Student: How does a minibinder grip a site that mixes greasy side chains, charged helix residues and the exposed edge of a β-strand? The target is 4a-hydroxytetrahydrobiopterin dehydratase from Piscirickettsiaceae.

Target sequence: MSPKWKQRDKAGTLEARYEFASFDVLREFLDEVAEVAETVGHHPNLSFGREHVSVIIYAHEQSGLSDIDFALAQGIDGALLKVTQETAE

Starting binder: MSEEELREMIEVLADIAKKRLRRLLRKYLGKPPEEVEEIVRRSSKEFFDLIMERAKEKGGGENDEVSFSLEDIEEAAEKMHDRTVKRKRR

The predicted pose of the binder on its target:
Amino acid sequence: MSPKWKQRDKAGTLEARYEFASFDVLREFLDEVAEVAETVGHHPNLSFGREHVSVIIYAHEQSGLSDIDFALAQGIDGALLKVTQETAE
Amino acid sequence: MSEEELREMIEVLADIAKKRLRRLLRKYLGKPPEEVEEIVRRSSKEFFDLIMERAKEKGGGENDEVSFSLEDIEEAAEKMHDRTVKRKRR
Repeated sequence: MSPKWKQRDKAGTLEARYEFASFDVLREFLDEVAEVAETVGHHPNLSFGREHVSVIIYAHEQSGLSDIDFALAQGIDGALLKVTQETAE
Repeated sequence: MSEEELREMIEVLADIAKKRLRRLLRKYLGKPPEEVEEIVRRSSKEFFDLIMERAKEKGGGENDEVSFSLEDIEEAAEKMHDRTVKRKRR
């Protein structure tokens, strides 16, 4: 899990914000995040504008944050790398 | 944000929902690509309207953001897929 993630144990959330130079790359990121969520079996809440995406992962289990939440955060970091490696020179 | 900008962003979410419906229809029903696209086309307005309604409930693009849950997109796609299965099986 990258240092962009803020872990809030009392609220049971992982929160991150990603910045993008273009809306086209941002759209590809959202597509990749959707596929990550399907693979992991857990879904984030998102807020997006034209140059940023904010992500909130609520604890999947009522007992608090667990491995599936961290796996989702890790997968979303991977989605960022994938879309920025493919578009960056 | 302007109404045009809001519609543009809602279309991004609708496209994600359509991709998920395509995957469900091909994986579980084995339908040919032509039939899959027709089902997706007929569902497209419903996806857009649902997502727009949810976005307006959350402020309709206030602060230049659209908020949404990917779980809601998953559920919408699964509902459309289940409707297709039930109509054919019953």

Tutor: Each part calls for different chemistry. The binder's first helix covers target F23, L30 and F48, with salt bridges to D31, E38 and R50. Its strand pairs with the backbone of target L46 and F48, and its third helix begins beside target H43. Every structure and binding effect here is a computational prediction, with no experimental measurement behind it.

Student: What happens with K19R/L70A? Binder K19 forms a salt bridge with target D31, and L70 nestles among target V33, A34, H43, P44 and L46.

Tutor: The mutant scores below the starting design. R19 rests on target A34 and loses the bridge. A70 keeps only H43 from the old pocket, adding a backbone hydrogen bond to N45. Alanine probably leaves the pocket underfilled, though either change could be responsible.

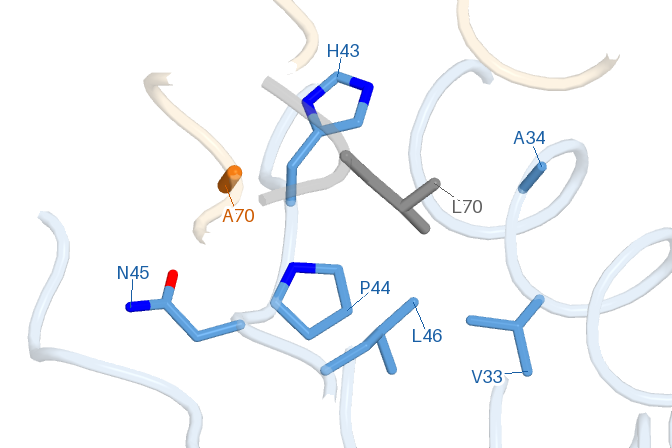
L70A beside target V33, A34, H43, P44, N45 and L46, with the old side chain gray, the new one orange and the target's residues blue. Throughout, dashed lines are the polar contacts of just the one model drawn; a bond that most other predictions lack is treated as absent in the text.

Student: And I16W? Binder I16 lies against target L30.

Tutor: Predicted affinity is far lower, and no reliable binding pose emerges. That leaves no contacts to inspect, but tryptophan is plausibly too bulky to fit between the two helices.

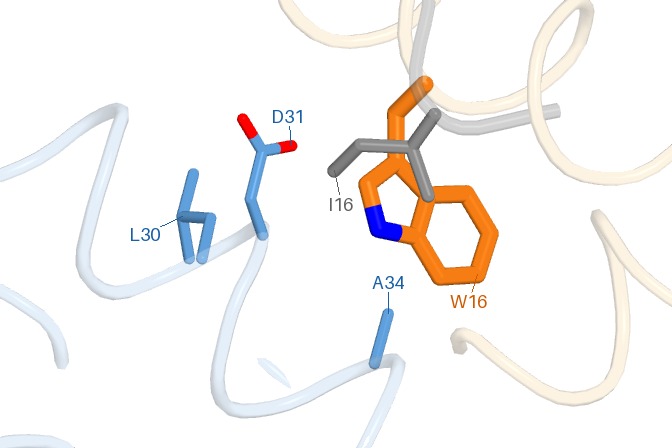
I16W with target L30, D31 and A34.

Student: What about E71K, where the binder's glutamate leans on target H43?

Tutor: It scores above the starting design and becomes the running best. K71 still leans on H43, and binder I16 now also reaches target D31. No salt bridge appears at 71, so the gain may come from removing a negative charge near an acidic target face.

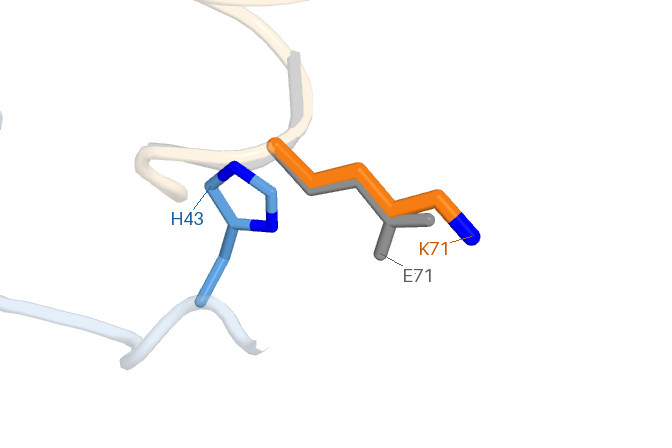
E71K next to target H43.

Student: How does M9L fare? Binder M9 touches target F48 and G49.

Tutor: It scores level with the running best and is not kept. L9 holds both contacts and adds target F23, while binder E65, V66 and S69 each lose a contact. Either hydrophobic side chain seems to suit this spot.

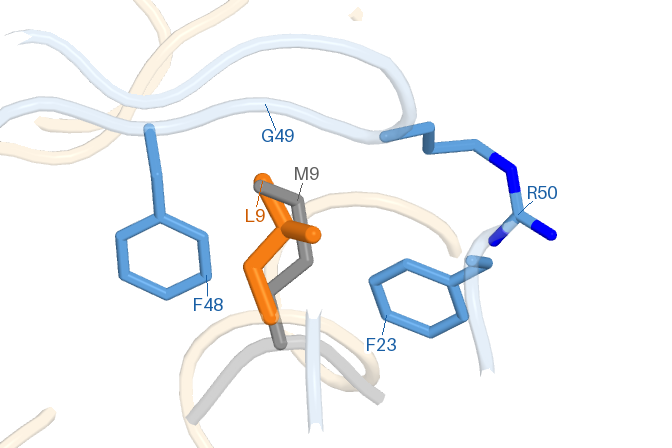
M9L among target F23, F48, G49 and R50.

Student: Take L13F/R23K. Binder L13 sits on target F48, and R23 forms salt bridges with target E35 and E38.

Tutor: This one scores far below the running best. F13 still meets F48 and K23 keeps both bridges, but binder F68 loses its packing against target L46 and F48. The larger ring at 13 may crowd its neighbours, although the pair leaves the cause unsettled.

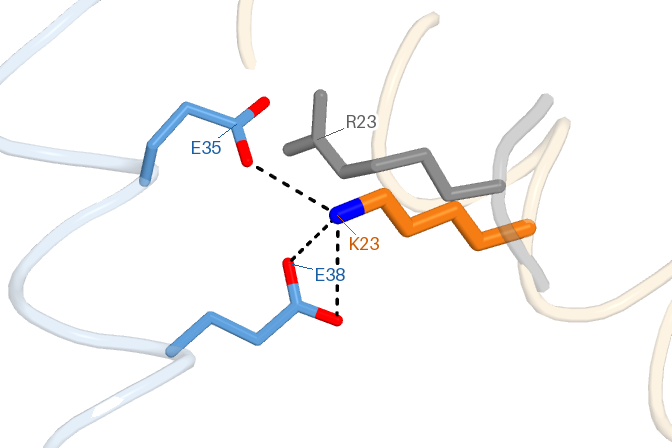
R23K facing target E35 and E38.

Student: What does L70F do in the pocket that binder L70 occupies, around target V33, A34 and L46?

Tutor: Predicted affinity is lower. F70 touches the same residues and keeps the backbone hydrogen bond to target P44, so the contacts do not explain the drop. Perhaps this ring matches the pocket's shape less well than leucine.

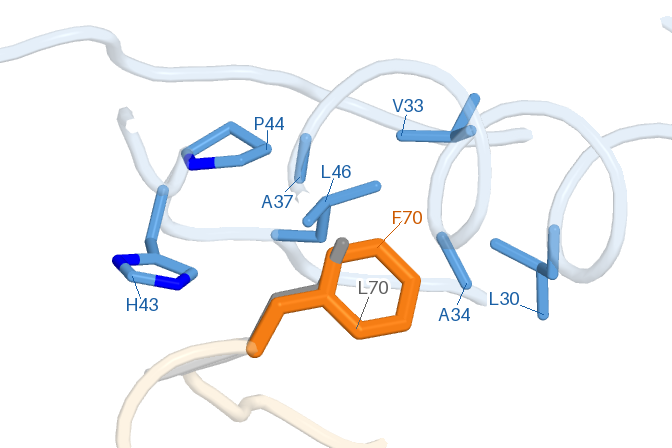
L70F amid target L30, V33, A34, A37, H43, P44 and L46.

Student: And F68I/E74F? Binder F68 pairs with the backbone of target L46 and packs against L46 and F48. E74 touches target H43 and lies near E38.

Tutor: Predicted affinity is higher, and both changes join E71K in the running best. I68 keeps the backbone bond but gives up the packing. F74 spreads over target A34, E38 and H43, and the binder's first helix gains contacts with target F23, L30 and A34. Replacing a repelled acid with a ring that covers surface is an attractive explanation, but neither change appears alone.

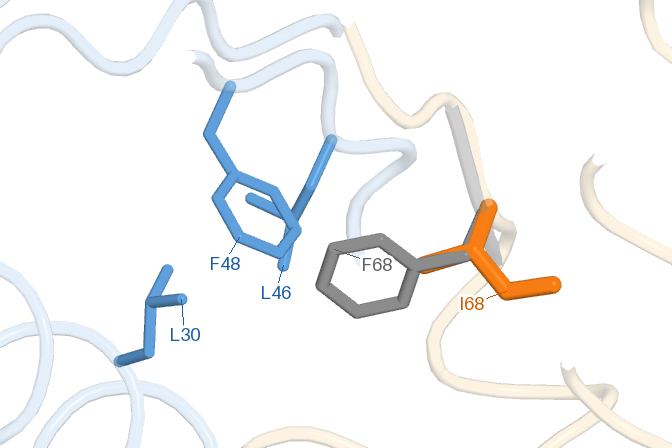
F68I near target L30, L46 and F48.

Student: What of E5Q/K71N? Binder E5 rests against target R50, and K71 against target H43.

Tutor: Predicted affinity is essentially unchanged, so neither is adopted. Q5 and N71 keep the same partners. This suggests that position 71 needs no positive charge, and that shedding the glutamate is what helps.

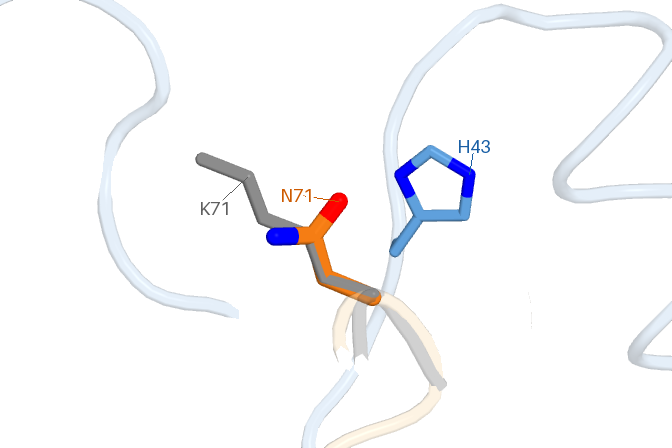
K71N alongside target H43.

Student: Consider E65M/L70Y. Binder E65 touches target F48 and hydrogen-bonds to H52, while L70 contacts target V33, A34 and P44.

Tutor: The mutant ties with the running best, which stays. M65 lies along target S47, F48 and H52 without the hydrogen bond. Y70 keeps the pocket contacts, adds L46 and hydrogen-bonds to the backbone of target L30. That bond might offset the cost of a ring here, though M65 could also be compensating.

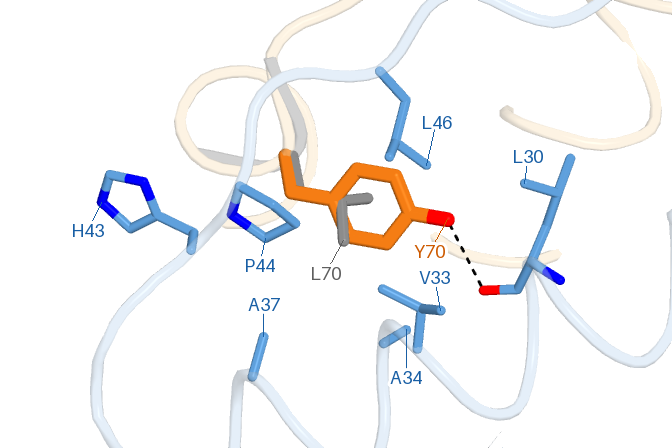
L70Y surrounded by target L30, V33, A34, A37, H43, P44 and L46.

Student: How about E8I/K71N? Binder E8 touches target F23 and forms a salt bridge with R50, and K71 touches target H43.

Tutor: Predicted affinity hardly moves, and the pair is set aside. N71 stays on H43, and I8 keeps F23 but loses the bridge. Binder D15 forms a new one with target R27, which may make up the difference.

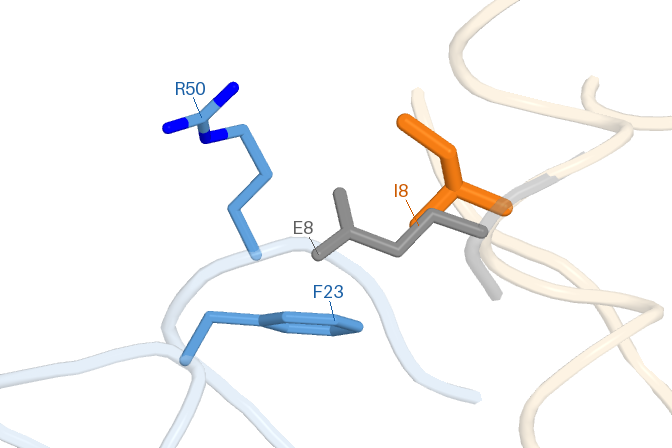
E8I with target F23 and R50.

Student: What comes of E65L/V66N? Binder E65 contacts target F48 and H52, and V66 both packs against F48 and pairs with its backbone.

Tutor: It scores below the running best. L65 keeps F48 and makes a backbone hydrogen bond to target S47, but N66 only grazes L46 and S47. Binder S67 and S69 also lose their hydrogen bonds to the target strand. Asparagine favors strands less than valine does, so V66N is the likelier cause of the frayed pairing.

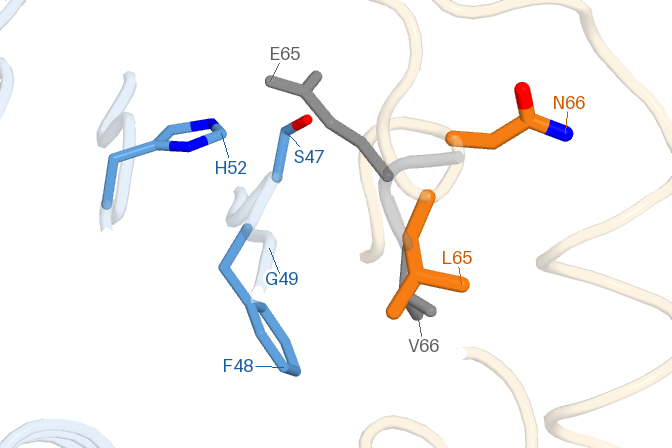
E65L/V66N along target S47, F48, G49 and H52.

Student: And V12Y, where the binder's valine sits among target F23, R27 and L30?

Tutor: Predicted affinity is lower. Y12 keeps F23 and R27 but loses L30, and binder I16 parts from target A34. The large ring probably holds the helix away from the surface.

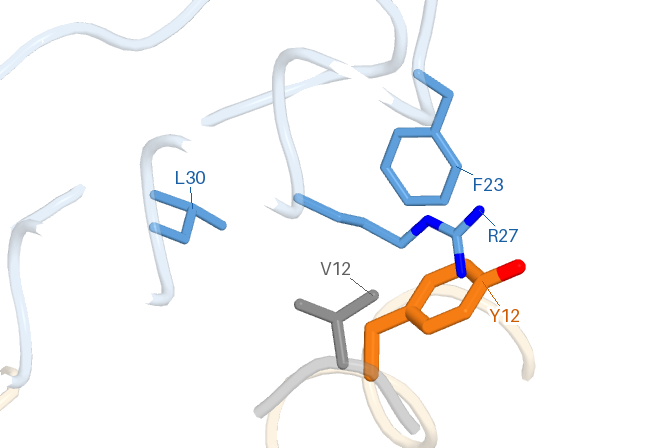
V12Y near target F23, R27 and L30.

Student: What about E65S/S67D? Binder E65 meets target F48 and H52, and S67 hydrogen-bonds to target S47.

Tutor: It scores on a par with the running best and is not retained. S65 merely brushes the target, while D67 preserves the bond to S47. The glutamate's contacts at 65 therefore look dispensable.

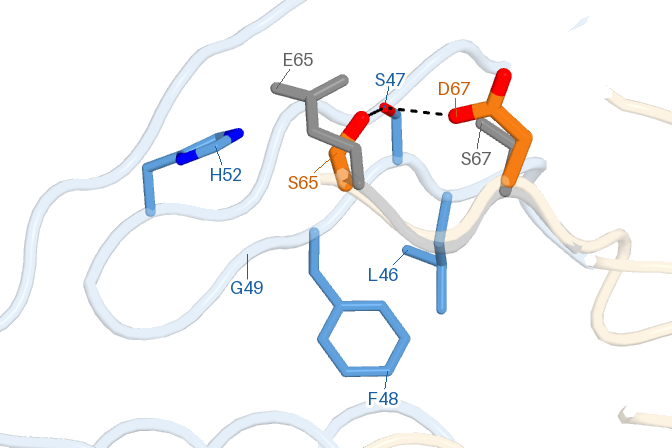
E65S/S67D beside target L46, S47, F48, G49 and H52.

Student: How does M9L/F47I turn out? Binder M9 now touches target F23, F48 and G49, while F47, in the binder's second helix, has no lasting target contact.

Tutor: It scores above the running best and replaces it, carrying both changes forward. L9 keeps the same partners, I47 stays out of the interface, and the first helix actually sheds some packing, so contacts do not account for the gain. Since M9L alone is neutral in an earlier background, F47I may help through the binder's own packing, or the two may act together.

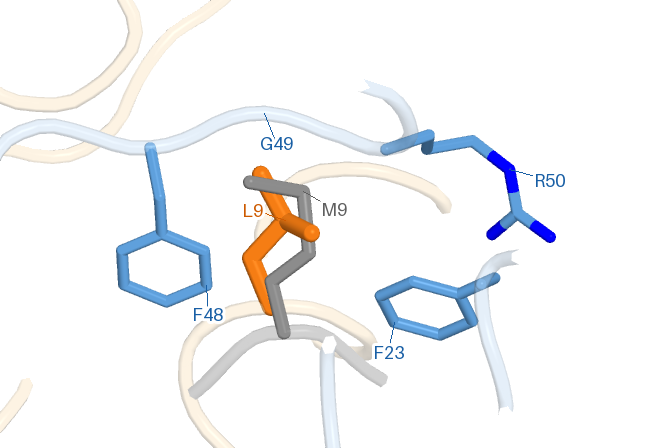
M9L against target F23, F48, G49 and R50.

Student: Take S69N/L70W. Binder S69 hydrogen-bonds to target N45, and L70 lies against target V33, A34 and P44.

Tutor: The mutant scores below the running best. N69 keeps its bond. W70 reaches target L30, H43 and L46 but loses V33, and binder K19 loses a salt bridge to target E35. Tryptophan may fit awkwardly despite its reach, though N69 could share the blame.

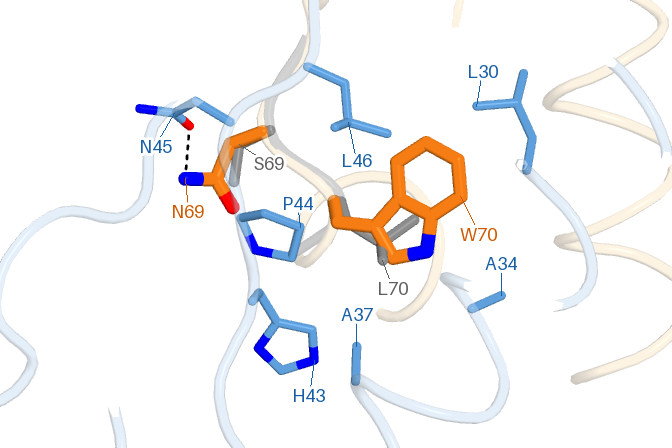
S69N/L70W with target L30, A34, A37, H43, P44, N45 and L46.

Student: What does K58T do? Binder K58, in the second helix, only skims target N45.

Tutor: Predicted affinity stays about the same, and the lysine remains. T58 makes no persistent contact, so this position probably contributes little to the interface.

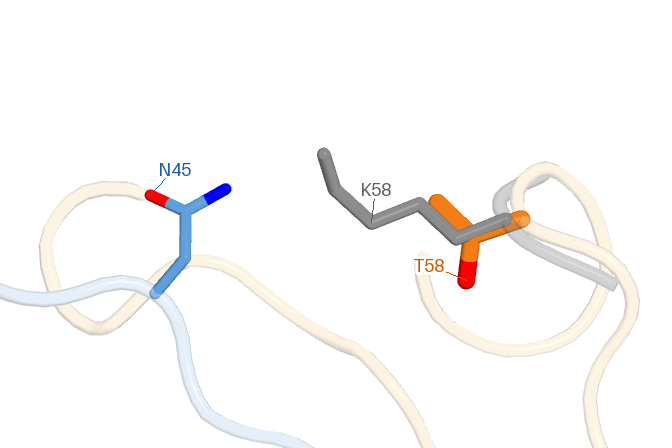
K58T near target N45.

Student: And E5L/E62G? In the running best, neither binder glutamate has a stable target contact.

Tutor: The pair scores about even and is left out. L5 settles against target R50, while G62, in a loop, stays clear. A new contact at the exposed rim apparently adds little.

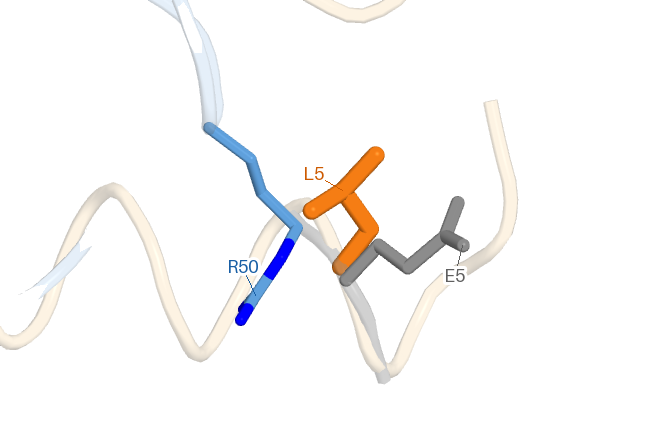
E5L next to target R50.

Student: What happens with D64T/S67L? Binder D64 lightly brushes target F48, G49 and H52, and S67 hydrogen-bonds to target S47.

Tutor: There is no real change in predicted affinity, so the running best stands. T64 just grazes G49, and L67 trades the hydrogen bond for packing against S47. Position 67 seems tolerant, perhaps because the strands pair through their backbones.

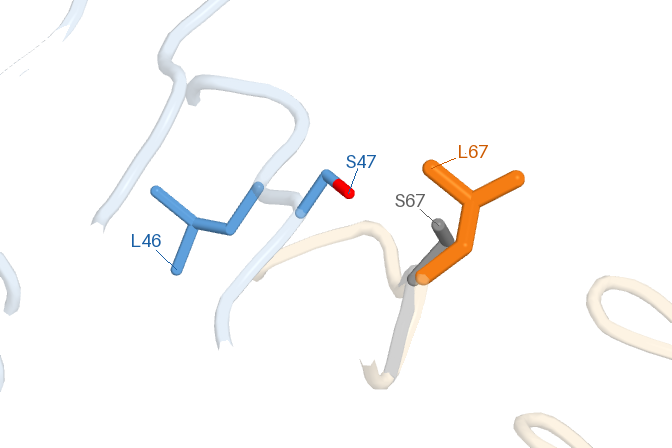
S67L beside target L46 and S47.

Student: How about I16P/V66G? Binder I16 touches target L30 and D31, and V66 packs against target F48 and pairs with its backbone.

Tutor: Predicted affinity is far lower, and the binder shifts on the target. P16 now meets target A34, E35 and E38, while G66 keeps the backbone bond but loses the packing. The salt bridges from binder E8 to target R50 and from K19 to target D31 vanish. Proline disrupts helices and glycine loosens strands, so both may contribute.

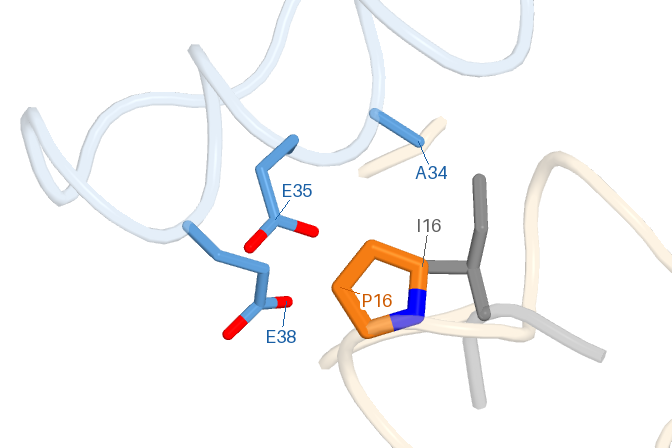
I16P with target A34, E35 and E38, the old binder overlaid on the new pose.

Student: Which design is best overall?

Tutor: The one carrying M9L/F47I/F68I/E71K/E74F. It scores far above the start, and its interface is predicted with confidence.

Final binder: MSEEELRELIEVLADIAKKRLRRLLRKYLGKPPEEVEEIVRRSSKEIFDLIMERAKEKGGGENDEVSISLKDIFEAAEKMHDRTVKRKRR

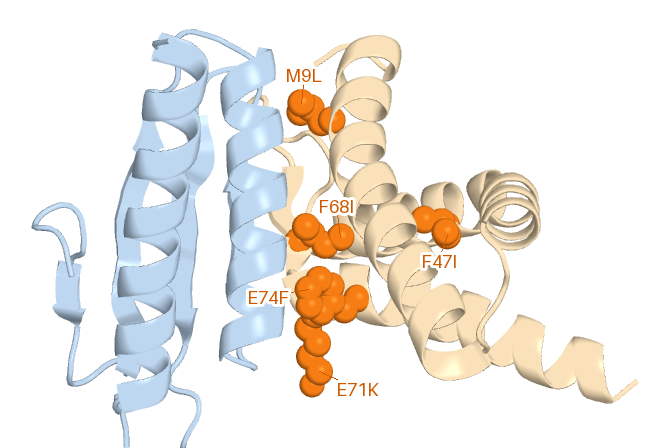
The whole final complex, with the target pale blue, the binder pale orange and side chains that differ from the start as orange spheres.

Student: So what does this target want from a binder?

Tutor: The predictions favor modest aliphatic side chains at binder positions 9, 12, 13 and 16, covering target F23, L30 and F48. Basic residues at binder 19 and 20, with arginine at 23, face target D31, E35 and E38. They favor an intact strand, with binder V66 and I68 pairing to target F48 and L46, followed by leucine at 70 against target V33, A34 and P44. Near target H43 and E38, the preferred designs have lysine or asparagine at 71 and phenylalanine at 74. Isoleucine at binder 47 accompanies a gain from outside the interface, while positions 5, 8, 58, 62, 64, 65 and 67 look forgiving.

The predictions argue against large rings at 12 and 16, glutamate at 71 and phenylalanine at 70. On the weaker evidence of paired changes, they also disfavor phenylalanine at 13, alanine or tryptophan at 70, glutamate at 74, and residues that unsettle the helix at 16 or the strand at 66.